# Fitting an antibody to a polar site on a bacterial iron-binding protein

This site poses a problem of polar recognition. Its strands and loops present positive charges, an aspartate, serines and backbone groups, with little hydrophobic surface between them. A binder must replace the water around these groups with well-placed partners.

The target is a bacterial iron-binding protein, or possibly one domain of it: MATKLTVLSNGSLRVEGTDFELVDAQGNTYGLGGRERISICRCGLSANKPYCDGSHKGHFEHDATAFDLPAPGTAPAKPTPPPATPDQPLG

The starting antibody Fv: VH: EVQLVQSGAEVKKPGESLKISCKGSGYTFTKYLISWVRQMPGKGLEWMGFINPYIGLTNYAPSFQGQVTISADKSISTAYLQWSSLKASDTAMYYCAREESFSDFSPLDSWGQGTLVTVSS VL: DIQMTQSPSSLSASVGDRVTITCRASQSIYDFLAWYQQKPGKAPKLLIYAASSLQSGVPSRFSGSGSGTDFTLTISSLQPEDFATYYCQQDYDVPFTFGQGTKVEIK

Binder residues carry HC (heavy chain) or LC (light chain), and all others belong to the target. Numbering is sequential along each chain. All structures and binding changes are computed, not measured. Each trial makes one replacement in the baseline, the best design so far.

## Trial 1: HC K31→Y

In CDR-H1, HC K31 lies against N48 and hydrogen-bonds to it through both backbone and side chain. Is tyrosine here good or bad for predicted binding?

Result: Bad. Tyrosine keeps the backbone bond and the packing but loses the side-chain bond, and contacts shift in CDR-H2 and CDR-H3. A rigid ring may be less able than lysine to reach a polar partner.

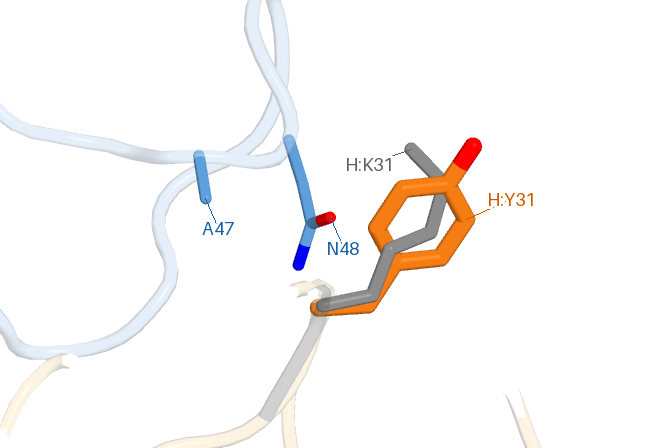
HC K31→Y beside A47 and N48, with the old side chain gray, the new one orange and target residues blue. Throughout, dashed lines are the polar contacts of just the one model drawn; the text goes by what most predictions agree on, which may be fewer bonds.

## Trial 2: HC S101→T

HC S101, in CDR-H3, touches D53 and bonds to N48 through its backbone. Does the threonine variant show enhanced predicted affinity over the baseline?

Result: No, diminished. A side-chain bond to N48 replaces the backbone one, the D53 contact disappears, and HC D104 loses its packing against C52. The extra methyl group may unsettle a closely fitted loop.

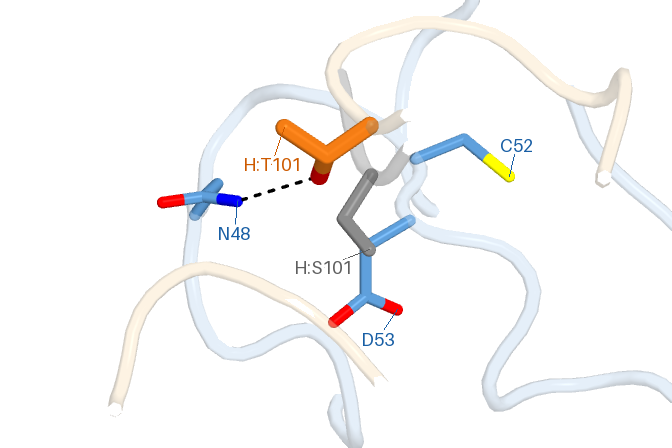
HC S101→T with N48, C52 and D53.

## Trial 3: HC K31→L

Leucine now replaces the lysine that bonds to and rests against N48. True or false: the binder is no longer predicted to bind as well as the baseline.

Result: True, it binds less well in the model. Only the backbone bond to N48 survives at this position, while HC L33 loses D53 and HC N59 loses its bond to H59. As with tyrosine, the missing side-chain bond is a plausible cause.

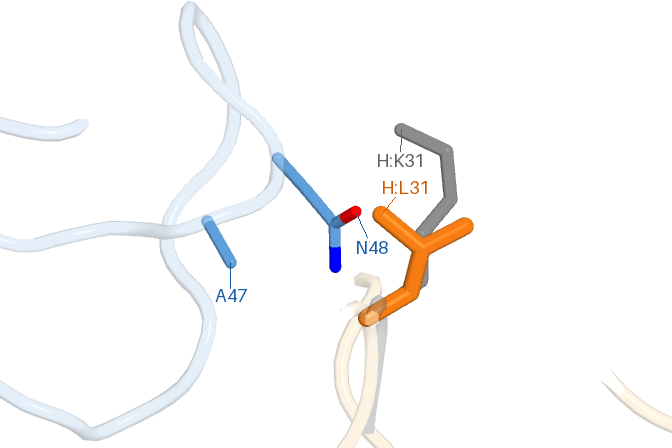
HC K31→L near A47 and N48.

## Trial 4: HC F105→N

The ring of HC F105, in CDR-H3, leans on R37. How is the asparagine variant expected to fare against the baseline?

Result: It fares better and becomes the baseline. Asparagine only grazes R14, R37 and K57, so no new bond explains the predicted gain. A small polar residue may simply suit these charged surroundings better.

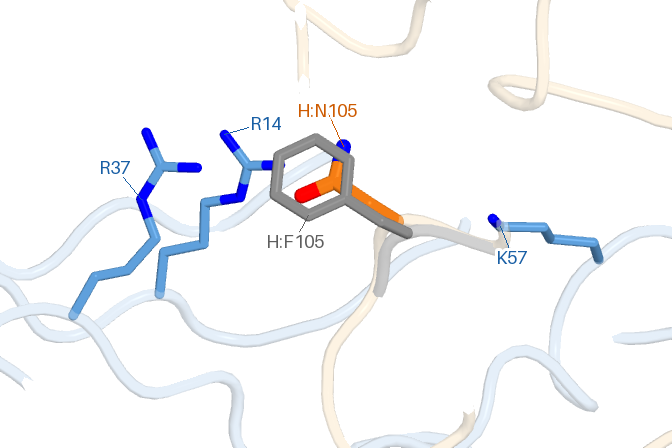
HC F105→N with R14, R37 and K57.

## Trial 5: HC F50→R

HC F50, in CDR-H2, makes only glancing contact with G54, S55, K57 and H59. Is the predicted effect of arginine on affinity enhancing, neutral or detrimental?

Result: Enhancing, and this variant is the new baseline. Arginine hydrogen-bonds to the backbone of G54 and K57, and HC N59 gains packing against H59. Its guanidinium group probably satisfies carbonyl oxygens to which phenylalanine can offer no hydrogen bond.

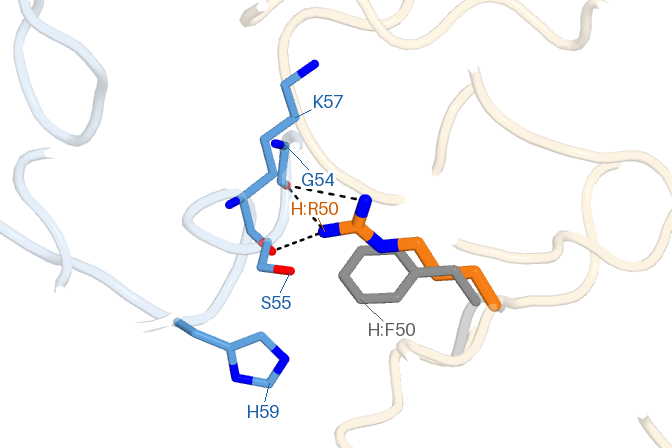
HC F50→R facing G54, S55, K57 and H59.

## Trial 6: HC D104→V

HC D104, in CDR-H3, forms a salt bridge with R14, hydrogen-bonds to S12 and S39, and nestles against all of them and C52. Its backbone bonds to S39 and K57. How does valine affect the computed favourability of binding?

Result: It goes down sharply. The model cannot place this variant with confidence, so its contacts are unknown. Valine has neither charge nor side-chain hydrogen bonding, which probably leaves this polar pocket unsatisfied.

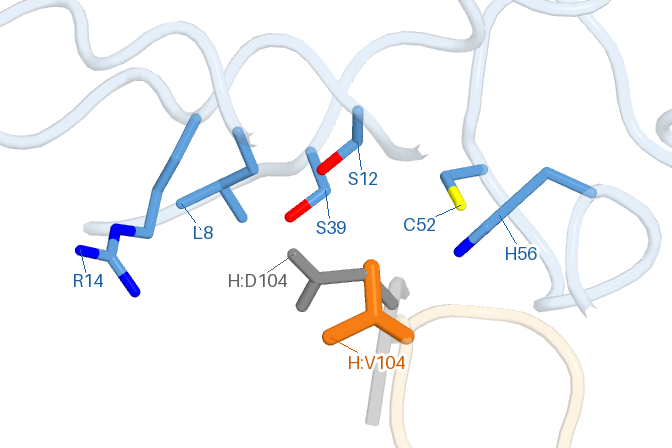
HC D104→V among L8, S12, R14, S39, C52 and H56.

## Trial 7: HC Y54→W

HC Y54, in CDR-H2, rests on A47. Is tryptophan here good or bad for predicted binding?

Result: Neither, and the baseline stands. Tryptophan covers the same alanine, whose small surface probably offers a larger ring nothing extra.

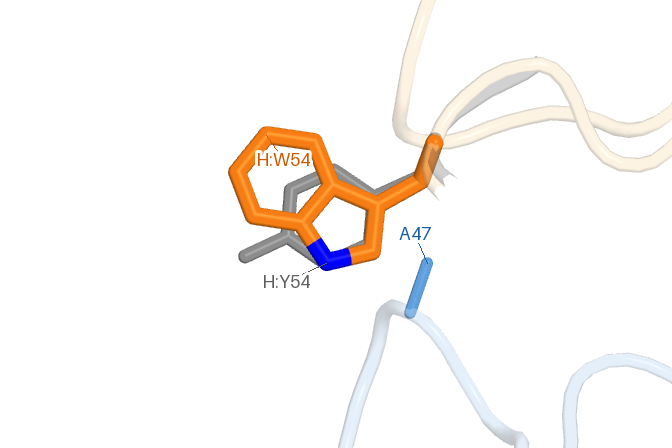
HC Y54→W next to A47.

## Trial 8: HC S101→D

Aspartate replaces the serine that touches D53 and makes a backbone bond to N48. Is predicted affinity enhanced over the baseline?

Result: No, diminished. HC F102 gains contact with Y51, but the aspartate loses the backbone bond and merely brushes N48, C52 and D53. Added bulk may again disturb the loop, perhaps compounded by repulsion from D53.

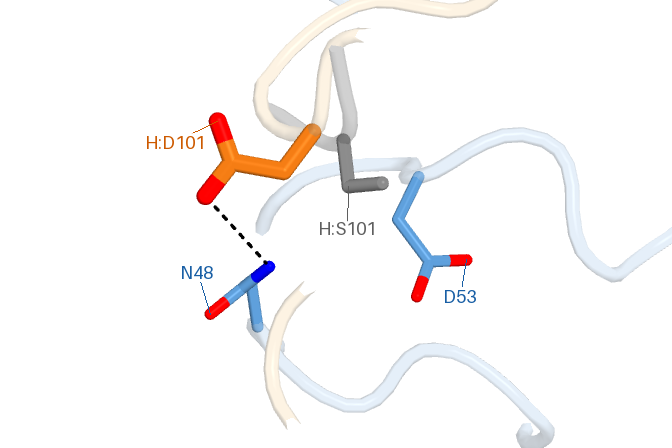
HC S101→D with N48 and D53.

## Trial 9: HC D104→Q

Glutamine replaces the aspartate that pairs with R14 and bonds to S12, S39 and K57. True or false: this variant is no longer predicted to bind as well as the baseline.

Result: True, predicted binding is far weaker. Glutamine still bonds to S12 and K57, touches C52 and newly engages H56. However, the salt bridge and S39 contacts vanish, and LC F32 loses R14. Together with valine, this suggests that the pocket needs a short, negatively charged side chain and that polarity alone is not enough.

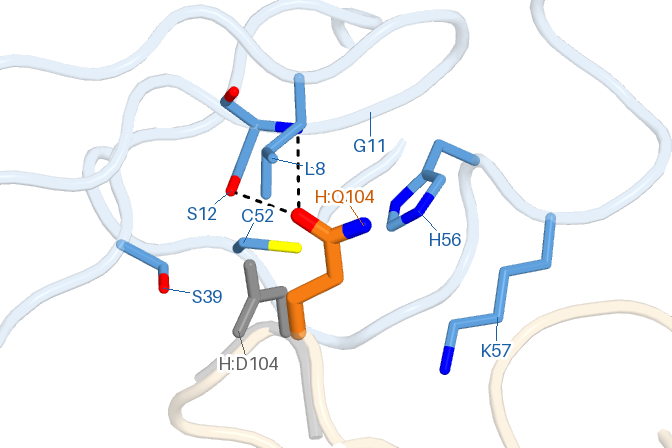
HC D104→Q among L8, G11, S12, S39, C52, H56 and K57.

## Trial 10: LC D93→Q

LC D93, in CDR-L3, just skims K57 and G58. How is the glutamine variant expected to fare against the baseline?

Result: About equally, so the baseline stays. Glutamine makes no lasting contact with the target. Despite the nearby lysine, the aspartate's charge seems to contribute little.

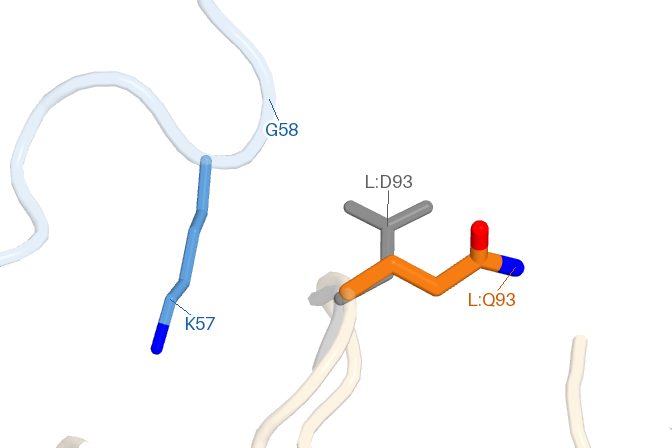
LC D93→Q near K57 and G58.

## Trial 11: HC R50→Y

HC R50 bonds to the backbone of G54 and K57. Is the predicted effect of tyrosine on affinity enhancing, neutral or detrimental?

Result: Detrimental. Tyrosine bonds to H59 and the backbone of S55 and K57, but the G54 bond goes, as does HC N59's hold on H59. The new bonds appear to come at a neighbour's expense, and arginine outperforms both aromatic residues seen here.

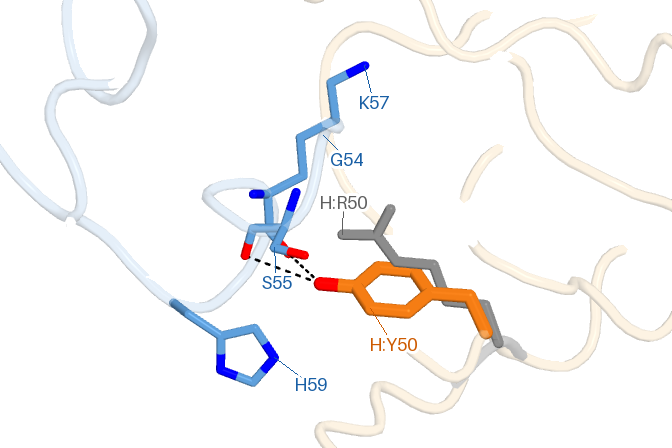
HC R50→Y facing G54, S55, K57 and H59.

## Trial 12: HC I55→E

HC I55, in CDR-H2, makes a hydrophobic contact with L45. How does glutamate affect the computed favourability of binding?

Result: It is essentially unaffected, and the baseline stays. Glutamate keeps no consistent contact with the target, which suggests that the isoleucine contact is peripheral.

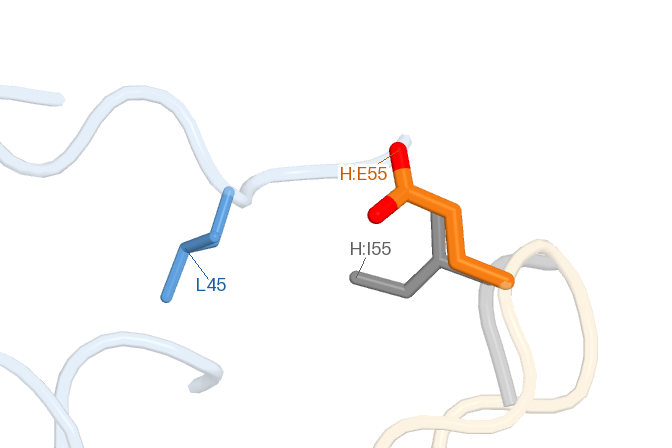
HC I55→E beside L45.

## Trial 13: HC N52→Q

In the current baseline, HC N52 of CDR-H2 hydrogen-bonds only to S55. Is glutamine here good or bad for predicted binding?

Result: Good, and the replacement is carried forward. Glutamine keeps S55 and also bonds to D53 and the L45 backbone, while HC L57 takes over packing against L45 from HC I55. Asparagine made these same bonds in the starting design, so the longer side chain may restore a reach lost as the interface changed.

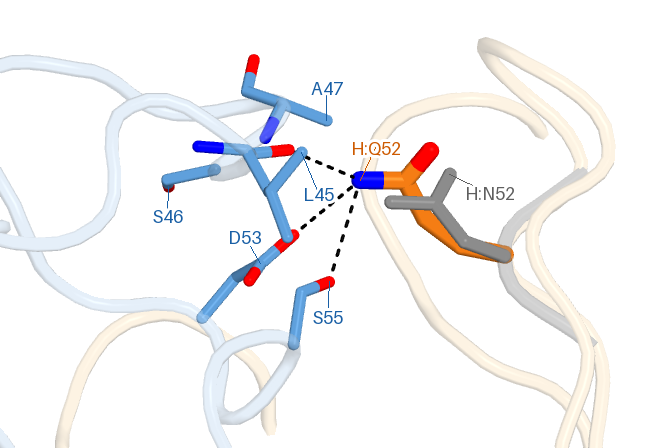
HC N52→Q with L45, S46, A47, D53 and S55.

## Trial 14: LC F32→G

LC F32, in CDR-L1, lies against L8 and R14. Does the glycine variant show enhanced predicted affinity over the baseline?

Result: No, diminished. Glycine has no stable contact with the target. LC Y30 picks up L8, but apparently cannot make up for a ring that covers both the leucine and the arginine.

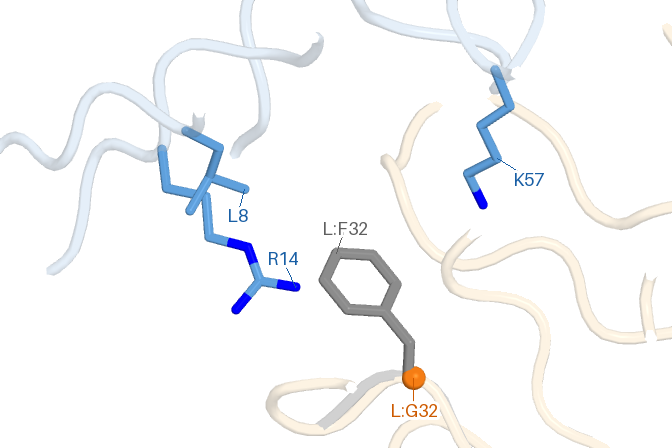
LC F32→G with L8, R14 and K57.

## Trial 15: LC D93→S

Serine replaces the aspartate at the fringe of K57 and G58. True or false: this variant is no longer predicted to bind as well as the baseline.

Result: False, it binds about as well in the model, and the baseline stays. Like glutamine, serine forms no persistent contact, so this position seems to matter little.

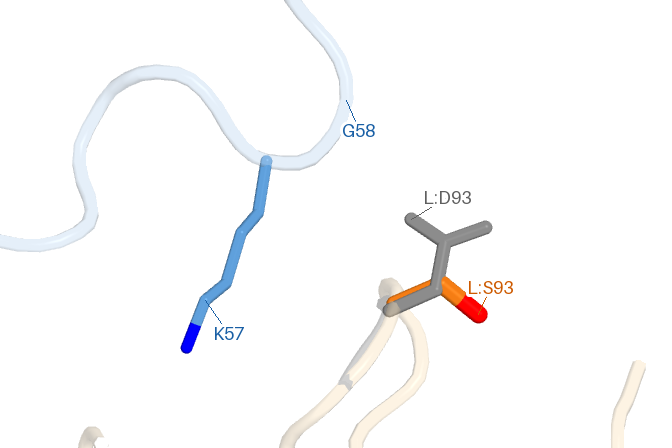
LC D93→S near K57 and G58.

## Trial 16: HC S101→G

Glycine removes the side chain of HC S101, the residue that touches D53 and bonds to N48 through its backbone. How is this variant expected to fare against the baseline?

Result: About equally, leaving the baseline unchanged. The D53 contact goes, but the backbone bond survives. Threonine and aspartate both lose that bond, so it probably matters more than the serine hydroxyl.

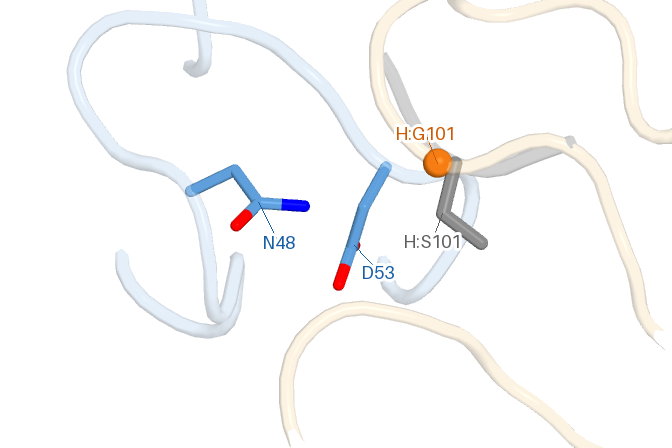
HC S101→G with N48 and D53.

## The best design

The best design combines HC F105→N, HC F50→R and HC N52→Q. It is predicted to bind far better than the start, with a confidently modelled interface.

Its sequence: VH: EVQLVQSGAEVKKPGESLKISCKGSGYTFTKYLISWVRQMPGKGLEWMGRIQPYIGLTNYAPSFQGQVTISADKSISTAYLQWSSLKASDTAMYYCAREESFSDNSPLDSWGQGTLVTVSS VL: DIQMTQSPSSLSASVGDRVTITCRASQSIYDFLAWYQQKPGKAPKLLIYAASSLQSGVPSRFSGSGSGTDFTLTISSLQPEDFATYYCQQDYDVPFTFGQGTKVEIK

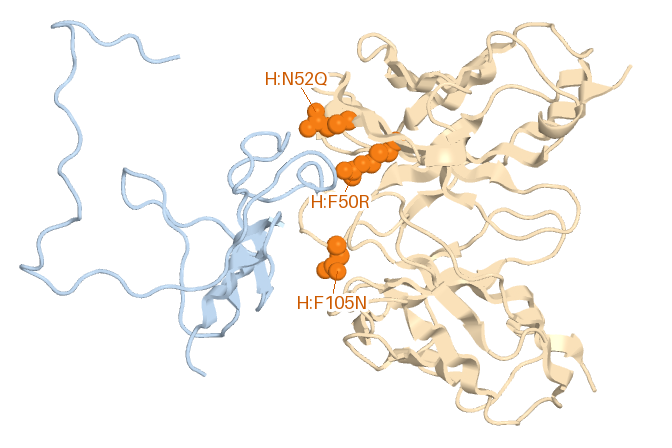
The final complex, with the target pale blue, the binder pale orange and side chains that differ from the start as orange spheres.

## What this target wants

Above all, the predictions favor aspartate at HC 104, paired with R14 and bonded to S12 and S39. In CDR-H2 they favor long hydrogen-bond donors: arginine at HC 50 for the G54 and K57 backbone, and glutamine at HC 52 for L45, D53 and S55.

Around N48, they favor lysine at HC 31 and a residue as small as serine or glycine at HC 101. A ring at LC 32 covers L8 and R14, whereas asparagine does better than a ring at HC 105. HC 54, HC 55 and LC 93 tolerate the replacements tried, without predicted gain.

The predictions argue against removing the charge at HC 104, enlarging HC 101, stripping the side chain from LC 32, or placing aromatics at HC 50 and tyrosine or leucine at HC 31.